The target is an acyltransferase from Rosistilla oblonga, possibly a single domain of the full protein. The binding site lies mainly along its N-terminal strands and the loops joining them, where an 82-residue minibinder pairs with the exposed backbone.

Target sequence: MEIGRHTILDYSGDLTIEDGALVSEGSILYTHDHGYDPRSKPTATPLVLKRNCWIGSRAIVLPSVNYIGENAIIGSGAVVTKDVPDGHVYVAGPGRLLKRKDLN

Starting binder: MKLKKIKTKKAADALEKVLKKYGLELGIVYPPNPPDENNLEGAEYQDITPLKSVTSADLKKIAKEYKALAKSKGFKPPLSNQ

Computed backbone of the complex, before any changes:
Amino acid sequence: MEIGRHTILDYSGDLTIEDGALVSEGSILYTHDHGYDPRSKPTATPLVLKRNCWIGSRAIVLPSVNYIGENAIIGSGAVVTKDVPDGHVYVAGPGRLLKRKDLN
Amino acid sequence: MKLKKIKTKKAADALEKVLKKYGLELGIVYPPNPPDENNLEGAEYQDITPLKSVTSADLKKIAKEYKALAKSKGFKPPLSNQ
């Protein structure tokens, strides 16, 4: 197991990281949720990172996620919105190119 | 490793002291005007931020030192191995 620098490990709603899991630098793991009212008392959203899963650099695991599966891989920069099954890869969406029309 | 919500300031202060030795920061956002300074049940969130990479060996040392410090200060650590 290794936890990279500048990660944020929110354990407000309990956080479990199993053996062999890797959380790469700059990633954020959430375990609390305010729903639609940021002034409301937070709800616990516990998270388990299963054995040998790999959270890529600067990923965000949202409070809607309770489970990152065994041997799962989260691509760098991904925003994870749902549980990731064992052996699955969850990646960020592709970027878009937009030409600046104000330049000529 | 299991990180469970810390319910008392005494336990949080002890954890913070141990974490700092290993280059980790403990962050707790307290509610305004808490009825009891030691009661963290009203905290909005708690997190840990490593300032450098942390390995399983480091985490085992942190857990051991935290358990020892909890015993010397007369509180029980949480049921998880924090």

The binder's first strand lies against target L15 to I17, its third strand follows target H6 to Y11, and its second helix begins at target M1. Every effect described here is judged from a predicted interface, so structures and outcomes alike are computed, not measured. Mutations are always in the binder, and the starting design is the first lead.

## Candidate 1: positions 15, 48 and 59

L15->E/I48->S/L59->V sends predicted binding sharply downward, leaving no reliable pose. In the current lead, binder I48 pairs with the backbone of target L9 and rests against target Y11, while binder L59 touches target M1. Both mutations remove hydrophobic surface. Binder L15 has no steady target contact, but a charge there could disturb the first helix.

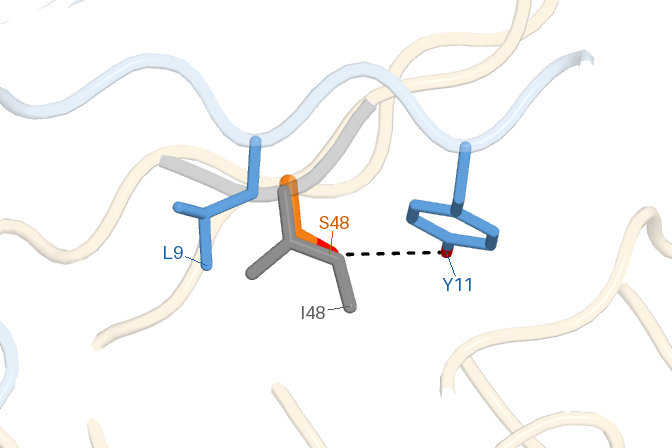
I48->S beside target L9 and Y11, with the old side chain gray, the new one orange and target residues blue. Each close-up shows one of several predicted models, with close polar atoms joined by dashes; the text goes by what most predictions agree on, which may be fewer bonds.

## Candidate 2: positions 4, 46 and 48

K4->L/Q46->R/I48->E is predicted to be strongly unfavorable for binding, and the model cannot place the binder with confidence. Leucine cannot keep the salt bridge from binder K4 to target D14. Binder Q46 and I48 both pack against target Y11, and putting charges beside that ring may also be costly.

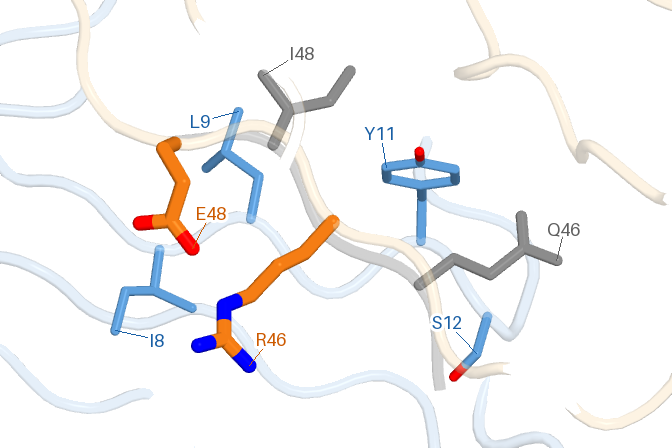
Q46->R/I48->E with target I8, L9, Y11 and S12.

## Candidate 3: positions 51 and 54

With L51->A/V54->L, the binder likely ranks far below the current lead. Position 51 still only grazes target R5 and H6, and position 54 keeps its backbone hydrogen bond to target I3. Nearby, binder P50 stops packing against target T7, but that hardly explains so large a drop.

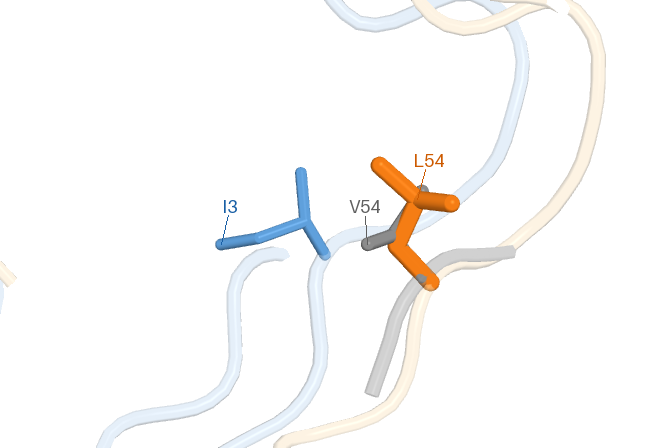
V54->L next to target I3.

## Candidate 4: positions 1 and 50

The binder bearing M1->F/P50->Y badly underperforms the current lead in the prediction, with no dependable pose. Binder M1 ordinarily lies against target M1 and I17, and binder P50 against target T7. Either spot may be too tight for an aromatic ring.

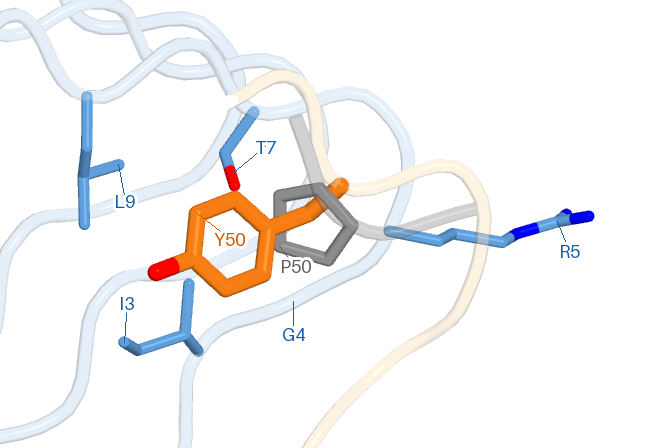
P50->Y among target I3, G4, R5, T7 and L9.

## Candidate 5: positions 45 and 50

Y45->H/P50->Q is likely a major setback, again without a trustworthy pose. Histidine offers target H32 a smaller ring than binder Y45 does, and glutamine puts a flexible polar chain where proline meets target T7. Either could weaken the third strand's hold.

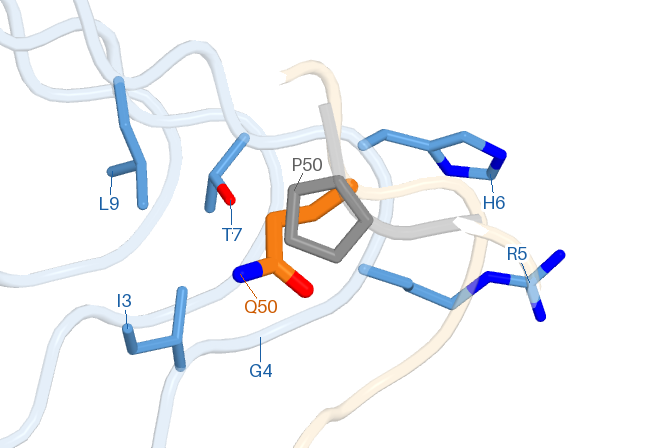
P50->Q near target I3 to T7 and L9.

## Candidate 6: positions 26 and 52

After L26->E/K52->Y, the modelled interface is plausibly far less stable, and its geometry is uncertain. In the current lead, binder L26 packs against target Y11, while binder K52 only brushes target I3 and R5. A carboxylate beside the tyrosine could be expensive to bury, though the new ring at 52 may share the blame.

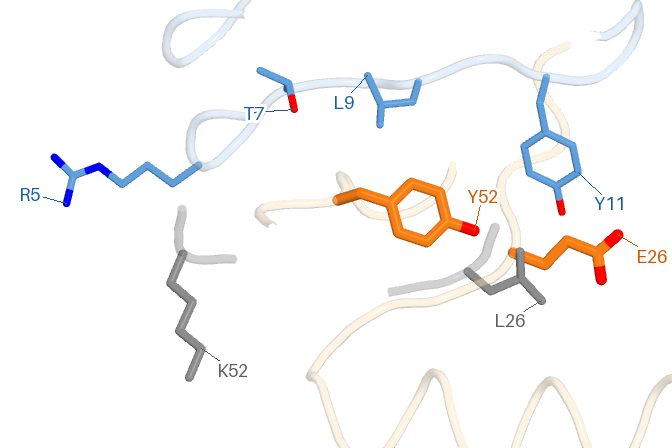
L26->E/K52->Y laid onto the earlier design's pose, with target R5, T7, L9 and Y11.

## Candidate 7: positions 44 and 47

E44->P/D47->S moves predicted binding upward, and this becomes the current lead. Binder E44 only skims the target, whereas proline settles against target P42 and may stiffen the loop entering the third strand. Serine gives up the packing of D47 on target I8, but also takes a charge away from that hydrophobic side chain. Either change could be responsible.

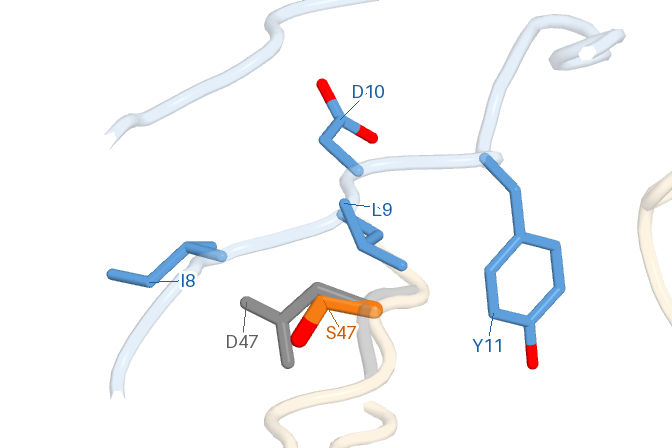
D47->S alongside target I8, L9, D10 and Y11.

## Candidate 8: positions 1, 45 and 50

The predicted effect of M1->W/Y45->P/P50->A is strongly unfavorable. Tryptophan keeps the backbone bond to target I17 but no longer packs against it. Proline loses the packing of binder Y45 on target D10 and H32. Alanine adds a backbone bond to target T7 yet loses the packing there. The salt bridge from binder K4 also goes, so the losses span the site.

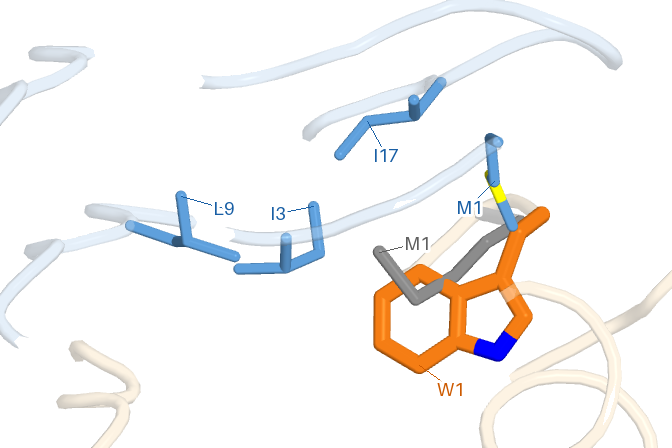
M1->W with target M1, I3, L9 and I17.

## Candidate 9: positions 3 and 59

L3->F/L59->V likely puts the binder below the current lead. Phenylalanine keeps the leucine's contacts with target Y11 and L15 and reaches target I17, while valine still touches target M1. However, binder M1 loses its packing on target M1 and I17, which suggests that the ring gains its contact by displacing a neighbor.

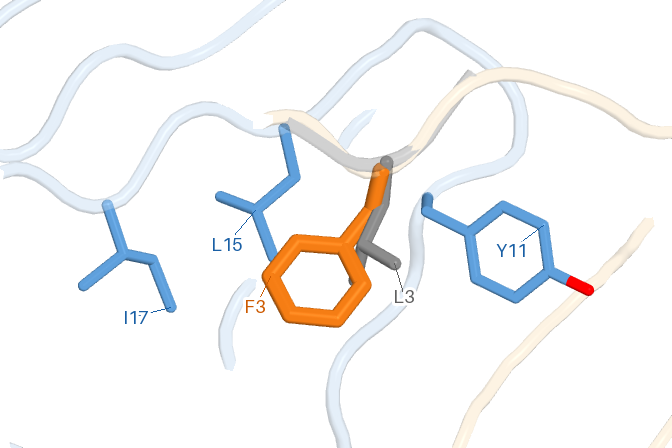
L3->F against target Y11, L15 and I17.

## Candidate 10: positions 50 and 80

The binder with P50->V/S80->T is predicted to outperform the current lead and takes its place. Unlike proline, valine has a backbone NH to donate, and position 50 now pairs with target T7 as well as H6. Its branched side chain suits a strand and packs on target T7 and L9. Binder S53 also gains a hydrogen bond to the backbone of target R5. Position 80 makes no steady contact, so valine is the likelier cause, though it is not tested alone.

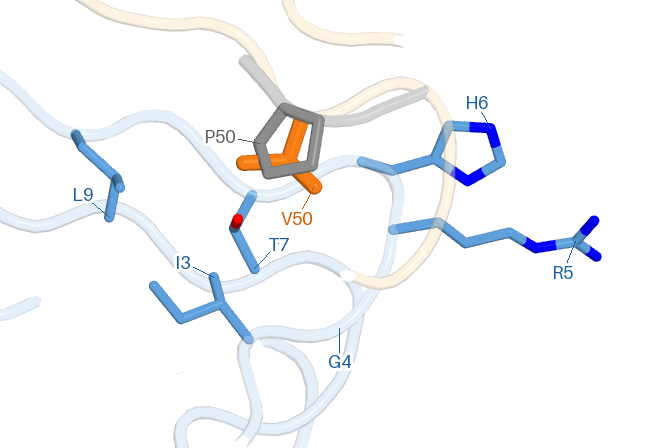
P50->V beside target I3 to T7 and L9.

## Candidate 11: positions 26, 27 and 72

L26->N/G27->N/S72->K is likely an improvement and is carried forward. At 26, packing on target Y11 gives way to a hydrogen bond, while binder Q46 loses its side-chain bond to that tyrosine. A neutral amide may suit this spot better than the charged glutamate of candidate 6. Binder K5 gains a backbone hydrogen bond to target D14. Positions 27 and 72 have no steady target contact but could act through the fold.

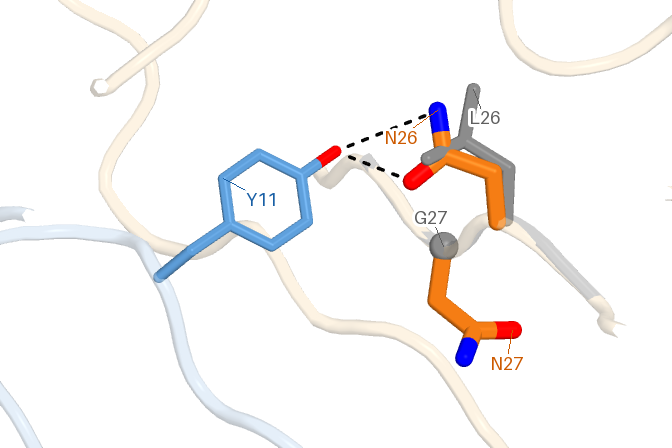
L26->N/G27->N near target Y11.

## Candidate 12: positions 59 and 81

L59->I/N81->D plausibly makes the modelled interface more stable, and this is now the current lead. Isoleucine packs on target M1 as leucine did, and position 81 makes no steady contact. Binder S56 trades packing on target M1 for a hydrogen bond to its backbone, so the new branching may seat the helix slightly differently.

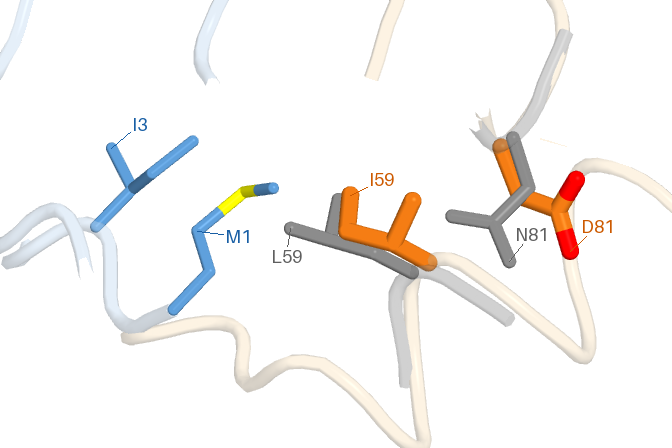
L59->I/N81->D, with target M1 and I3.

## Candidate 13: positions 15, 56 and 59

With L15->T/S56->N/I59->V, predicted binding goes downward. Threonine loses a glancing contact with target Y11, asparagine replaces the serine's side-chain hydrogen bond to target M1 with packing, and valine still touches that methionine. Binder S53 and V54 lose their side-chain contacts with target R5 and I3. Valine at 59 has now appeared in three losing candidates and may be too short, but it always comes with other mutations.

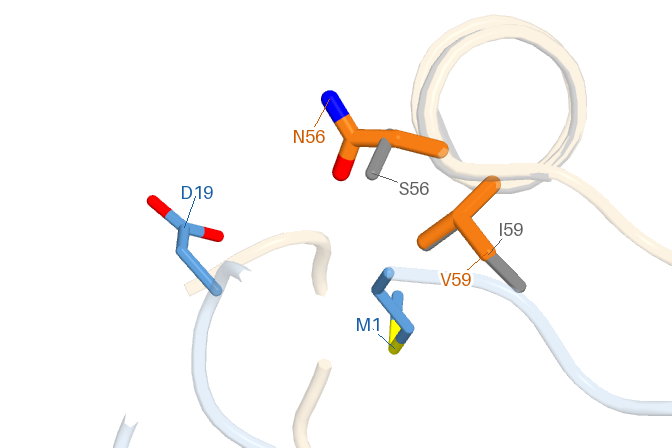
S56->N/I59->V with target M1 and D19.

## Candidate 14: positions 1 and 6

M1->I/I6->V is computed to be strongly unfavorable for binding. Isoleucine keeps the backbone pairing with target I17 but loses the packing, and valine scarcely reaches target Y11. Binder K5 lets go of target S12 and D14, although K4 regains its salt bridge. Both new side chains have less reach, which may loosen the first strand and its loop.

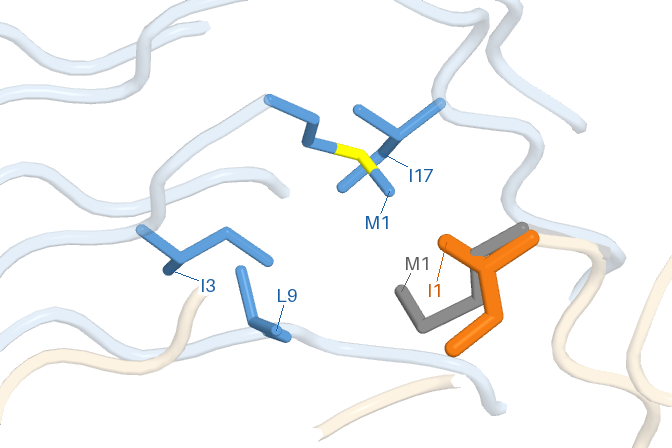
M1->I among target M1, I3, L9 and I17.

## Candidate 15: positions 5 and 50

The binder with K5->F/V50->E likely ranks well below the current lead. Phenylalanine preserves the lysine's contacts with target S12 and D14. Glutamate keeps the backbone pairing, but its side chain leaves target T7 and L9 for I3 and R5. Losing that compact hydrophobic fit seems the likelier cost.

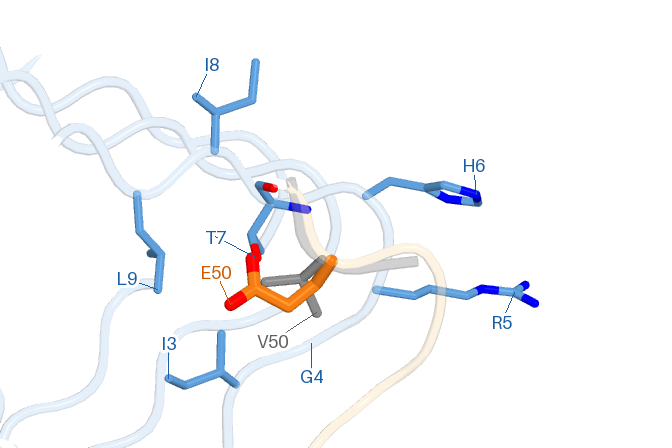
V50->E along target I3 to L9.

## Candidate 16: positions 48 and 56

I48->L/S56->N is predicted to perform like the current lead, which stays. Leucine retains the isoleucine's contacts and adds packing on target L9. Asparagine behaves as in candidate 13, with the same losses at binder S53 and V54. Unless leucine is compensating here, that earlier decline probably owes more to position 15 or 59.

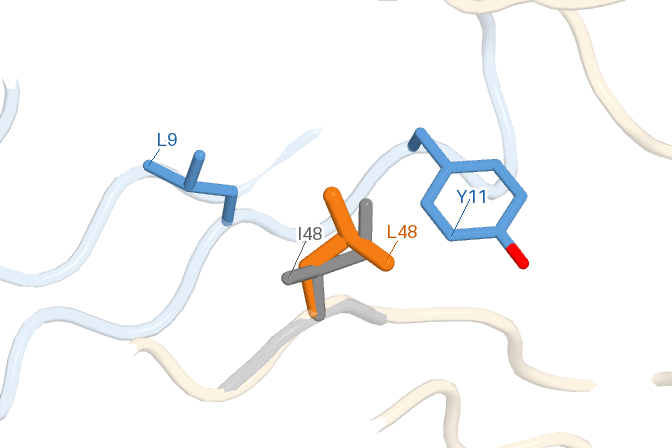
I48->L against target L9 and Y11.

## Candidate 17: positions 44, 46 and 50

P44->A/Q46->V/V50->T is likely a large setback. Alanine has little contact with target P42, and valine at 46 still packs on target Y11 but loses the backbone-to-backbone bond with target S12. Threonine forms new hydrogen bonds around target G4, H6 and T7 while giving up the packing on T7 and L9. The extra polar bonds apparently cannot offset the combined losses.

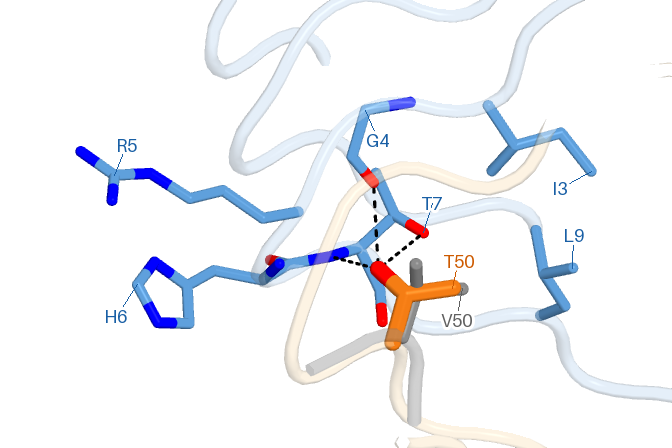
V50->T beside target I3 to T7 and L9.

## Candidate 18: positions 3 and 4

After L3->M/K4->H, the modelled interface is plausibly as stable as before, and the current lead is kept. Methionine reproduces the leucine's packing on target Y11 and its backbone bond to target L15. Histidine still lies against target D14 and adds a hydrogen bond to it, without apparent benefit.

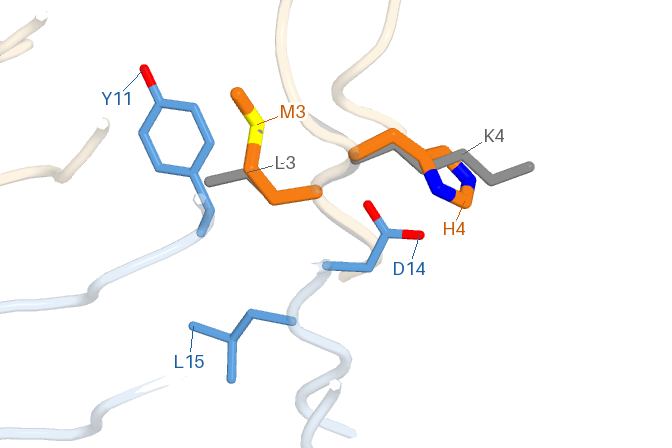
L3->M/K4->H with target Y11, D14 and L15.

## What this target wants

The best design overall is candidate 12, which carries L26->N/G27->N/E44->P/D47->S/P50->V/L59->I/S72->K/S80->T/N81->D. It is predicted to bind far better than the start, with a confidently modelled interface.

Final binder: MKLKKIKTKKAADALEKVLKKYGLENNIVYPPNPPDENNLEGAPYQSITVLKSVTSADIKKIAKEYKALAKKKGFKPPLTDQ

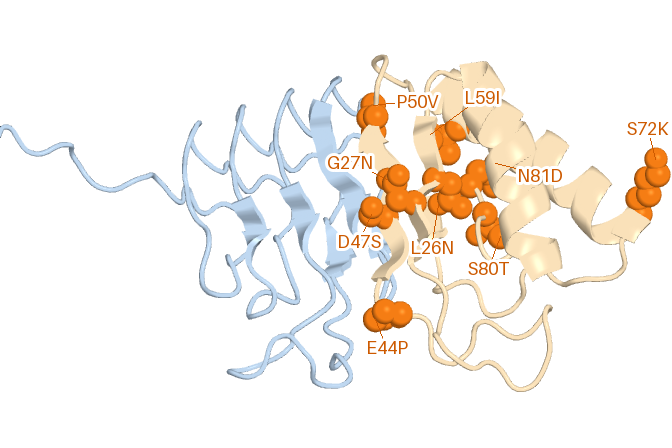
The final complex, with the target pale blue, the binder pale orange and side chains that differ from the start as orange spheres.

The predictions favor a binder that pairs with the target's backbone through positions 1, 3, 46, 48, 50, 54 and 56, supported by closely fitting side chains. Because the mutations come in groups, each preference is an inference.

Valine is favored at binder position 50, combining a free NH with hydrophobic packing on target T7 and L9. Around target Y11, the models favor leucine or methionine at 3, isoleucine at 6, asparagine at 26, glutamine at 46, and isoleucine or leucine at 48. At the ends of the site, they favor methionine at 1 and isoleucine at 59 against target M1, and proline at 44 and tyrosine at 45 against target P42 and H32. Position 4 accepts lysine or histidine beside target D14.

The predictions argue against charges at 26, 46 or 48, aromatic rings at 1 or 3, and valine at 6 or 59. At 50, they disfavor aromatic, polar or very small side chains, even those that add hydrogen bonds.